# Filling a greasy groove with a charged rim: a minibinder against Clostridium FeoA

The target is ferrous iron transport protein A (FeoA) from Clostridium, possibly one domain of it. The binder is a minibinder of 81 residues.

Target sequence: MQSLAKVQAGESCEIKWMFGNADVMNFLERYGIKEGSRIRVLGRVLDGLIIGNGKVRLALGDEVAERIQV

Starting binder sequence: NQQQQEAEEGENSMPGPIIFEKGGKTFMVPNRIPVGSPELAEKYFLMHKEAFEKKFAEAGVEFDEETEARIRRFVEALVEQ

This is the structural model for those sequences.
Amino acid sequence: MQSLAKVQAGESCEIKWMFGNADVMNFLERYGIKEGSRIRVLGRVLDGLIIGNGKVRLALGDEVAERIQV
Amino acid sequence: NQQQQEAEEGENSMPGPIIFEKGGKTFMVPNRIPVGSPELAEKYFLMHKEAFEKKFAEAGVEFDEETEARIRRFVEALVEQ
């Protein structure tokens, strides 16, 4: 189990659990991003990353991704 | 036909939000940035910048050049996927 912020671009993983702002967590859930979801890190930028699940793509600051364990 | 294309683009073009923290607060702007639209990157950047500026102002957090650059990097990465 590791932080999503450490996952390399191109890798797929399963979200084990997430902490953070409840509104953000509820919003992610509407896009199918929740505990048990499969996601892929599509790319990295300075201080952040892009993830997707085949239907939606999001951008997360690294400080947000640190709260998502995979 | 145009109706079928729009439906397919909608399903394949459901980008999620940009989410990050500044000043101890979380900011999120939900939007739709289509895949493969690099010529529209400046348009989407300006739209997201304006939306974040409003949220920062409402939260009492300064919107600085570092934040603007961060948003630009996210938008550019999203349009290039």

This site poses a mixed chemical problem. Target residues V24, F27, L28, L58, L60 and V64 offer a nonpolar surface, and V45, I50 and L42 extend it. Charged groups lie close by: D47, E63, R57 and R67. A binder must bury oily side chains without stranding charges.

The starting binder laid its first strand along target residues R57 to G61, pairing backbone to backbone. I19 of that strand reached V24, L60 and V64, while F74 and L78 on the binder's second helix covered V45, I50 and A59.

Structures and outcomes alike were computed, by a model that judges predicted interfaces; nothing here was measured. Each mutant was compared with the incumbent, the best design up to that point.

## F20->E

The F20->E mutant was strongly disfavored by the calculation, and the incumbent stayed. Binder F20, on the first strand, had only grazed target G61, E63 and V64. With glutamate there, the model found no placement it trusted. A likely factor is the loss of a large nonpolar side chain, though such slight contacts don't explain so large a drop.

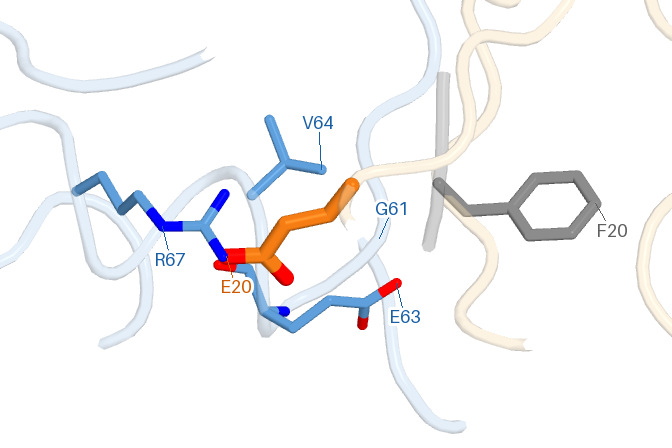
F20->E laid onto the earlier design's pose, with the old side chain in gray, the new one in orange and target residues G61, E63, V64 and R67 in blue. Here and below, any dashes link polar atoms that lie close in one sampled model; only those that persist from model to model count as bonds in the text.

## F20->S

Serine at the same position was also strongly disfavored by the calculation, leaving the incumbent in place. S20 still grazed G61, E63 and V64. Elsewhere, binder R73 gained a salt bridge with target D47, and I33 lost its backbone hydrogen bond to R57. Serine is small and polar, so the loss of aromatic bulk again seems the likeliest cause.

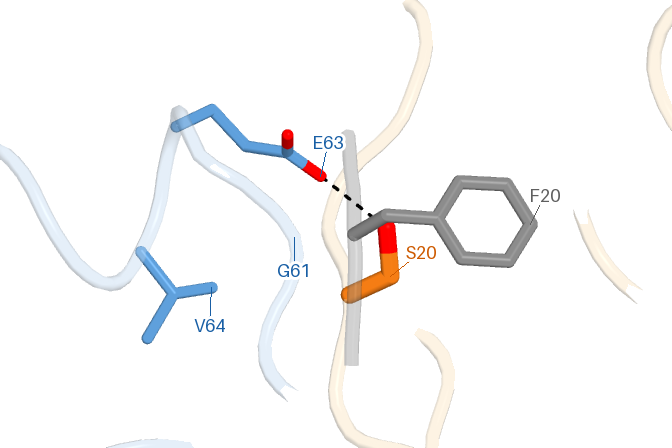
F20->S beside target residues G61, E63 and V64.

## R70->N

For R70->N the calculation showed no clear preference, so the incumbent was kept. R70, on the second helix, had made a salt bridge with target E63 and a side-chain hydrogen bond to the backbone of D47. N70 merely brushed L46 and D47. Binder E21, I33 and V35 also lost contacts, but S13 gained some with K55, V56 and R57, which may have offset the losses.

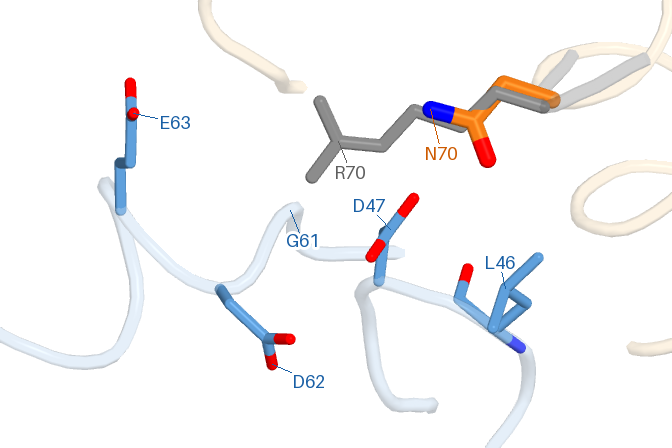
R70->N beside target residues L46, D47, G61, D62 and E63.

## F20->Y/F74->Y/L78->E

This triple mutant was strongly disfavored by the calculation, and the incumbent stood. Y20 touched the target as lightly as F20 had. Y74 gave up L60 but gained a side-chain hydrogen bond to the backbone of D47. E78 kept I50 and A59, lost L58 and R57, and bonded to the backbone of A59. Placing a charge on this oily patch probably hurt, but the three mutations were not separated.

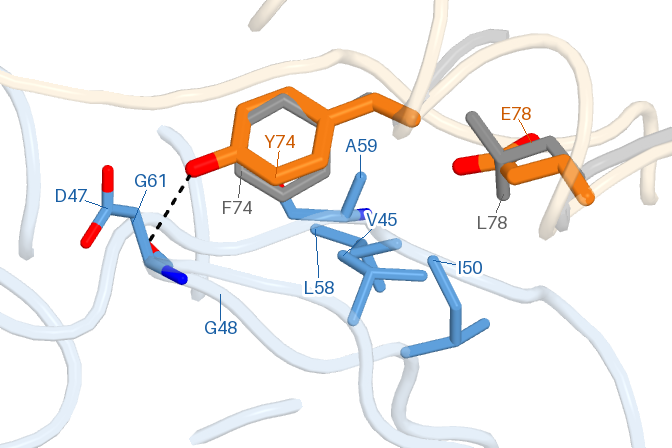
F74->Y and L78->E beside target residues V45, D47, G48, I50, L58, A59 and G61.

## R73->A

R73->A was neither favored nor disfavored by the calculation, and the incumbent was retained. R73 sits on the second helix, where it had rested against target L46. The much shorter A73 touched V45 instead, while neighboring R70 reached D47. One modest contact replaced another, which fits the flat result.

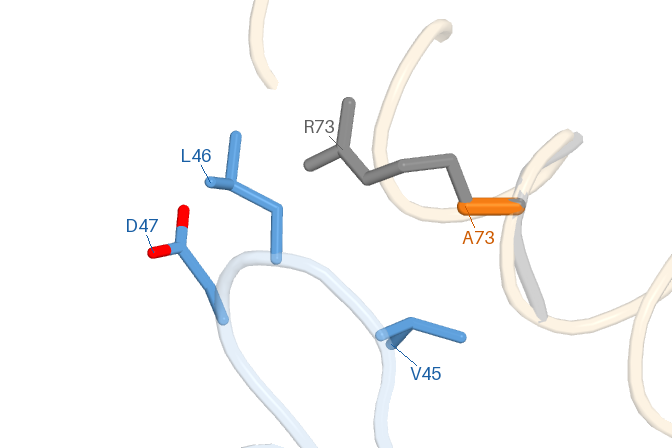
R73->A beside target residues V45, L46 and D47.

## P30->E

The P30->E mutant was favored by the calculation and became the new incumbent. P30, on the second strand, had only packed against target F27. E30 kept that contact, added Y31 with a hydrogen bond, and formed a salt bridge with target R30. A negative side chain plausibly suits this spot beside an arginine and a tyrosine hydroxyl. Binder P15 also gained backbone pairing with R57, so the benefit may not be purely local.

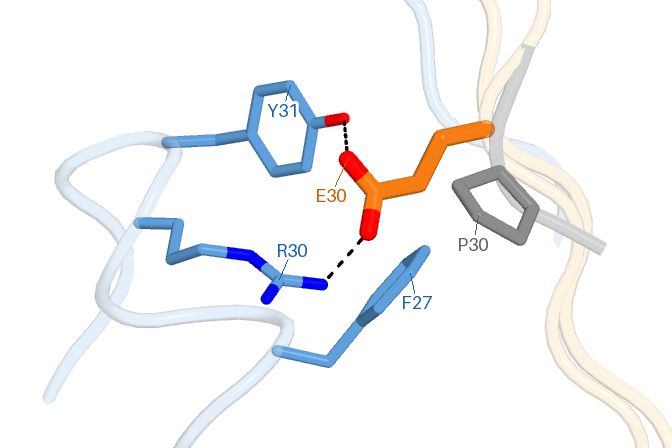
P30->E beside target residues F27, R30 and Y31.

## K22->R

K22->R left the calculation indifferent, and the P30->E incumbent carried on. Residue 22 lies on the first strand but had no steady contact with the target, either as lysine or as arginine. The swap also preserved the positive charge, so little change would be expected.

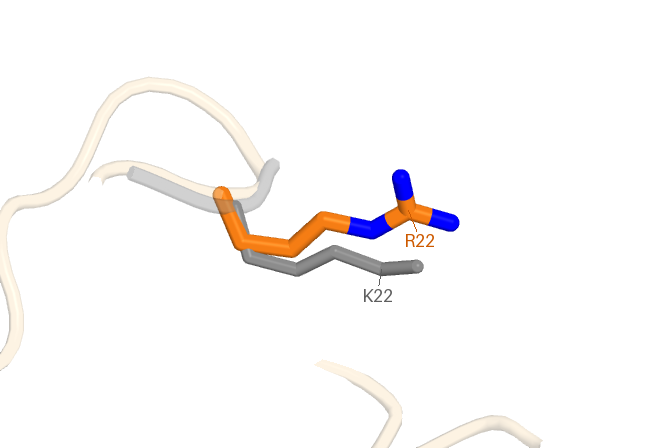
K22->R, with no target residue close enough to be drawn.

## L78->H

L78->H was strongly disfavored by the calculation, so the incumbent remained. L78, near the end of the second helix, had packed against target I50, R57 and A59. H78 lost I50, touched L58, and made a side-chain hydrogen bond to the backbone of R57. Histidine is more polar than leucine and probably suits this nonpolar patch less well. The backbone pairing of binder P15 with R57 vanished too.

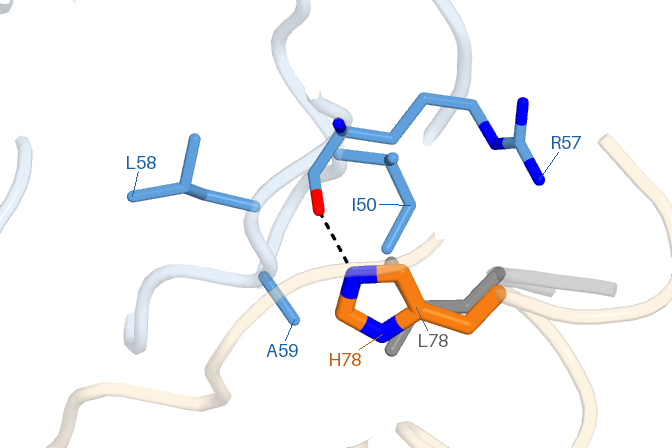
L78->H beside target residues I50, R57, L58 and A59.

## M14->R/E30->K/A77->D

Together these mutations were strongly disfavored by the calculation, and the incumbent was unchanged. R14 exchanged side-chain packing on V56 and R57 for backbone pairing with K55 and R57. K30 kept F27 but lost both the salt bridge with R30 and the hydrogen bond to Y31. D77 shifted from I50 to V45. Setting lysine near target R30 would be expected to repel, but the share owed to each mutation is unknown.

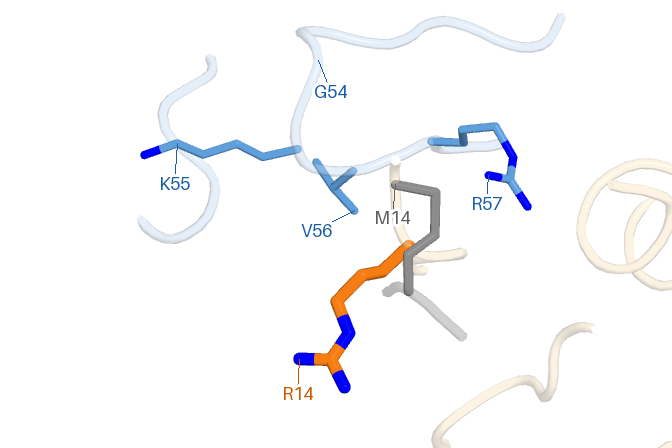
M14->R beside target residues G54, K55, V56 and R57.

## T26->L/E30->D/R70->K

This combination was disfavored by the calculation, and the incumbent held. L26 still packed on target V24. D30, one carbon shorter than glutamate, kept F27 and the hydrogen bond to Y31 but lost the salt bridge with R30. K70 only skimmed D47 and E63, without R70's bonds. Shorter reach at position 30 may have contributed, though no single mutation can be blamed.

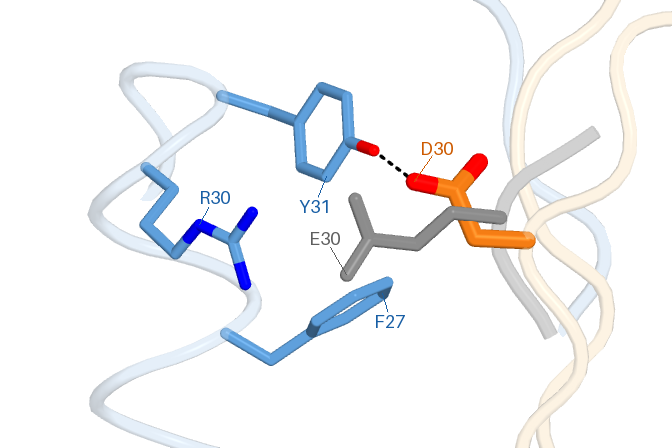
E30->D beside target residues F27, R30 and Y31.

## R70->E

R70->E was disfavored by the calculation, which left the incumbent in place. The salt bridge with target E63 and the hydrogen bond to the backbone of D47 both disappeared, and E70 sat against D47, a like charge. Repulsion is a reasonable explanation: uncharged asparagine had cost little here, in the earlier background. A new salt bridge between binder R73 and D47 did not make up the difference.

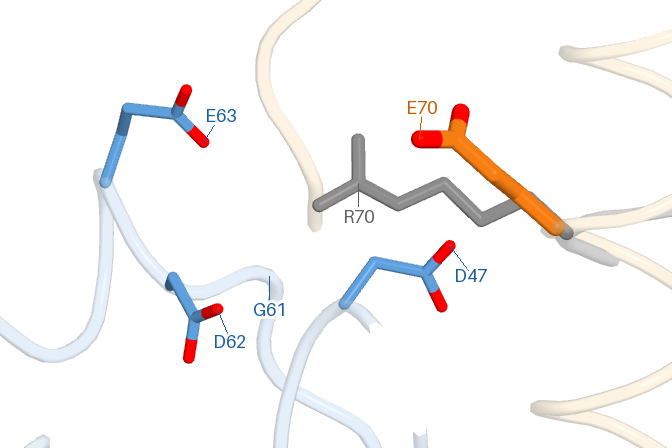
R70->E beside target residues D47, G61, D62 and E63.

## I19->E

I19->E was disfavored by the calculation, and the incumbent persisted. I19, on the first strand, had packed on target F27, L28, L60 and V64. E19 kept F27 and V64 but lost the two leucines, while its backbone pairing with A59 and G61 survived. The likely cost was a charge placed among nonpolar side chains.

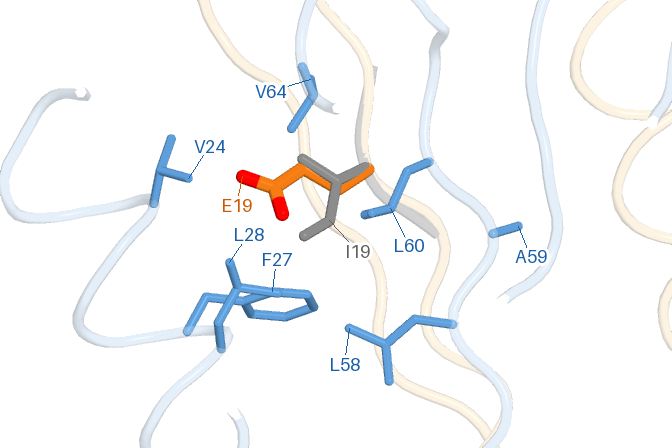
I19->E beside target residues V24, F27, L28, L58, A59, L60 and V64.

## R73->H

R73->H came out level in the calculation, so the incumbent stayed. The arginine's packing on target L46 gave way to a faint touch on V45. As with alanine, the model seemed to ask little of this position.

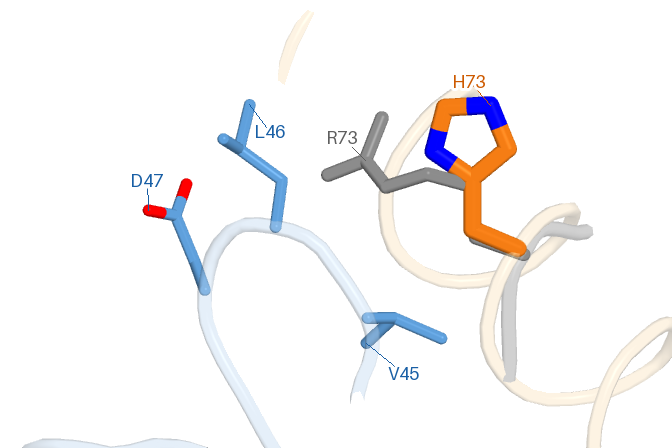
R73->H beside target residues V45, L46 and D47.

## P17->V/A57->E/A77->K

This triple mutant was favored by the calculation and became the incumbent. V17, on the first strand, kept target F27 but lost Y31, V56 and L58; its backbone now paired with R57 as well as A59. Proline lacks the backbone N–H that valine has, which may explain the added pairing. K77 kept I50 and reached V45, while E57 had no steady target contact. The gain belongs to the set, since no mutation was tested alone.

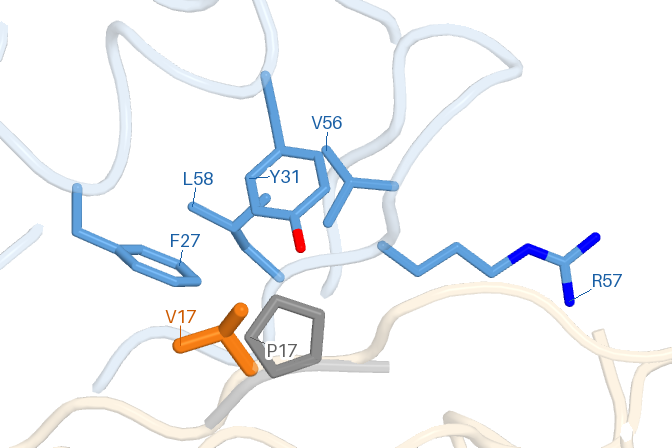
P17->V beside target residues F27, Y31, V56, R57 and L58.

## Q81->W

Q81->W was disfavored by the calculation, and the incumbent survived. W81, at the chain's end, kept L42 and its backbone hydrogen bond to R57, and added G43 and I50. Binder I19 lost V24, while E30 regained its salt bridge with R30. These contacts don't clearly explain the decline; more aromatic surface simply brought no predicted benefit.

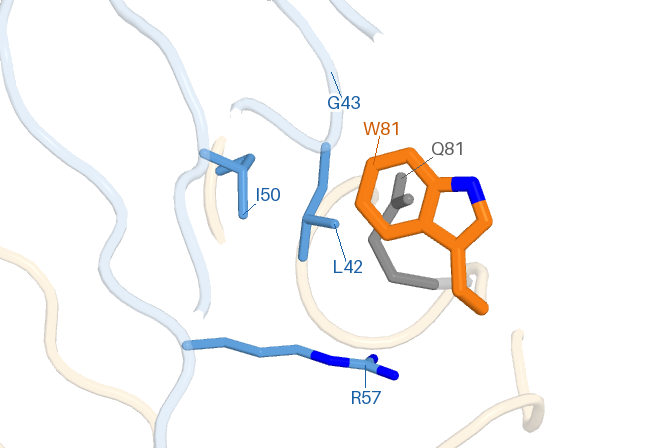
Q81->W beside target residues L42, G43, I50 and R57.

## E66->R

E66->R made no real difference to the calculation, and the incumbent was kept. E66, on the second helix, had sat near target D47, a like charge. R66 removed that clash of charges but barely touched D47, so the opportunity for attraction went largely unused.

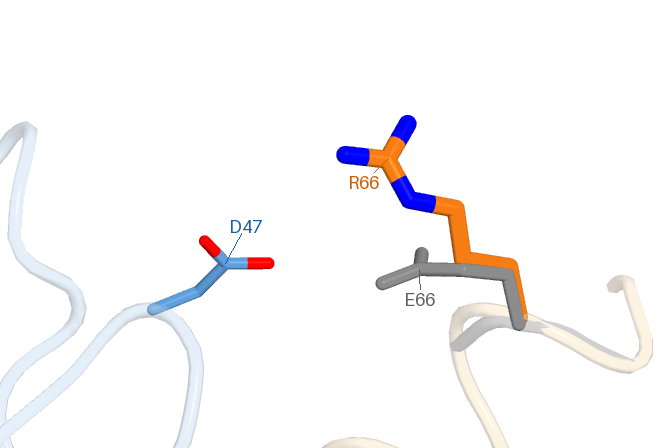
E66->R beside target residue D47.

## The best design

The overall best was the P17->V/A57->E/A77->K mutant built on P30->E. It was strongly favored by the calculation over the starting binder.

Best binder sequence: NQQQQEAEEGENSMPGVIIFEKGGKTFMVENRIPVGSPELAEKYFLMHKEAFEKKFEEAGVEFDEETEARIRRFVEKLVEQ

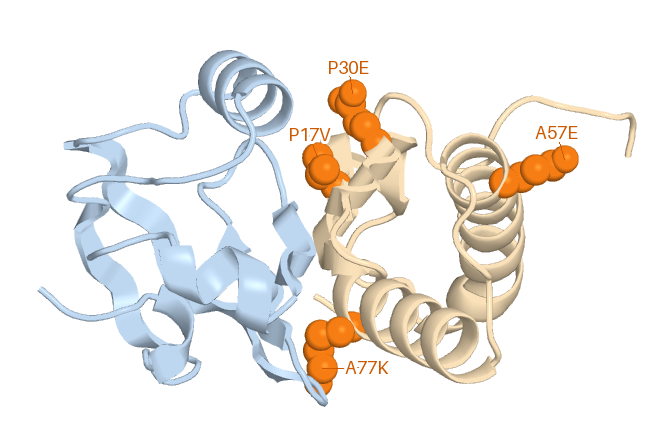
The whole complex, with the target in pale blue, the binder in pale orange and the side chains that differ from the start as orange spheres.

## What this target wants from a binder

The predictions favor a nonpolar core. Binder I19 should stay oily against V24, L60 and V64, and L78 should stay oily against I50 and A59; polar or charged replacements lost ground at both. F74 covers V45, G48, A59 and L60, but its tyrosine variant was tested only in company. Keep F20 large and nonpolar: glutamate and serine both failed, for reasons its light contacts only partly reveal.

At position 30, glutamate is favored near target F27, R30 and Y31. Its hydrogen bond to Y31 remains in the best design, but the salt bridge with R30 came and went. Aspartate and lysine fared poorly there only within combinations.

At position 70, avoid a negative charge beside D47. Arginine makes the fullest polar contacts, yet asparagine scarcely changed the prediction. Valine at 17 and lysine at 77 are promising, but their separate value is unproven.

Positions 22, 66 and 73 look tolerant of the changes tried, so they offer freedom rather than leverage. Preserve the first strand's backbone pairing with R57, A59 and G61, and don't assume that a bigger side chain, such as tryptophan at 81, will help.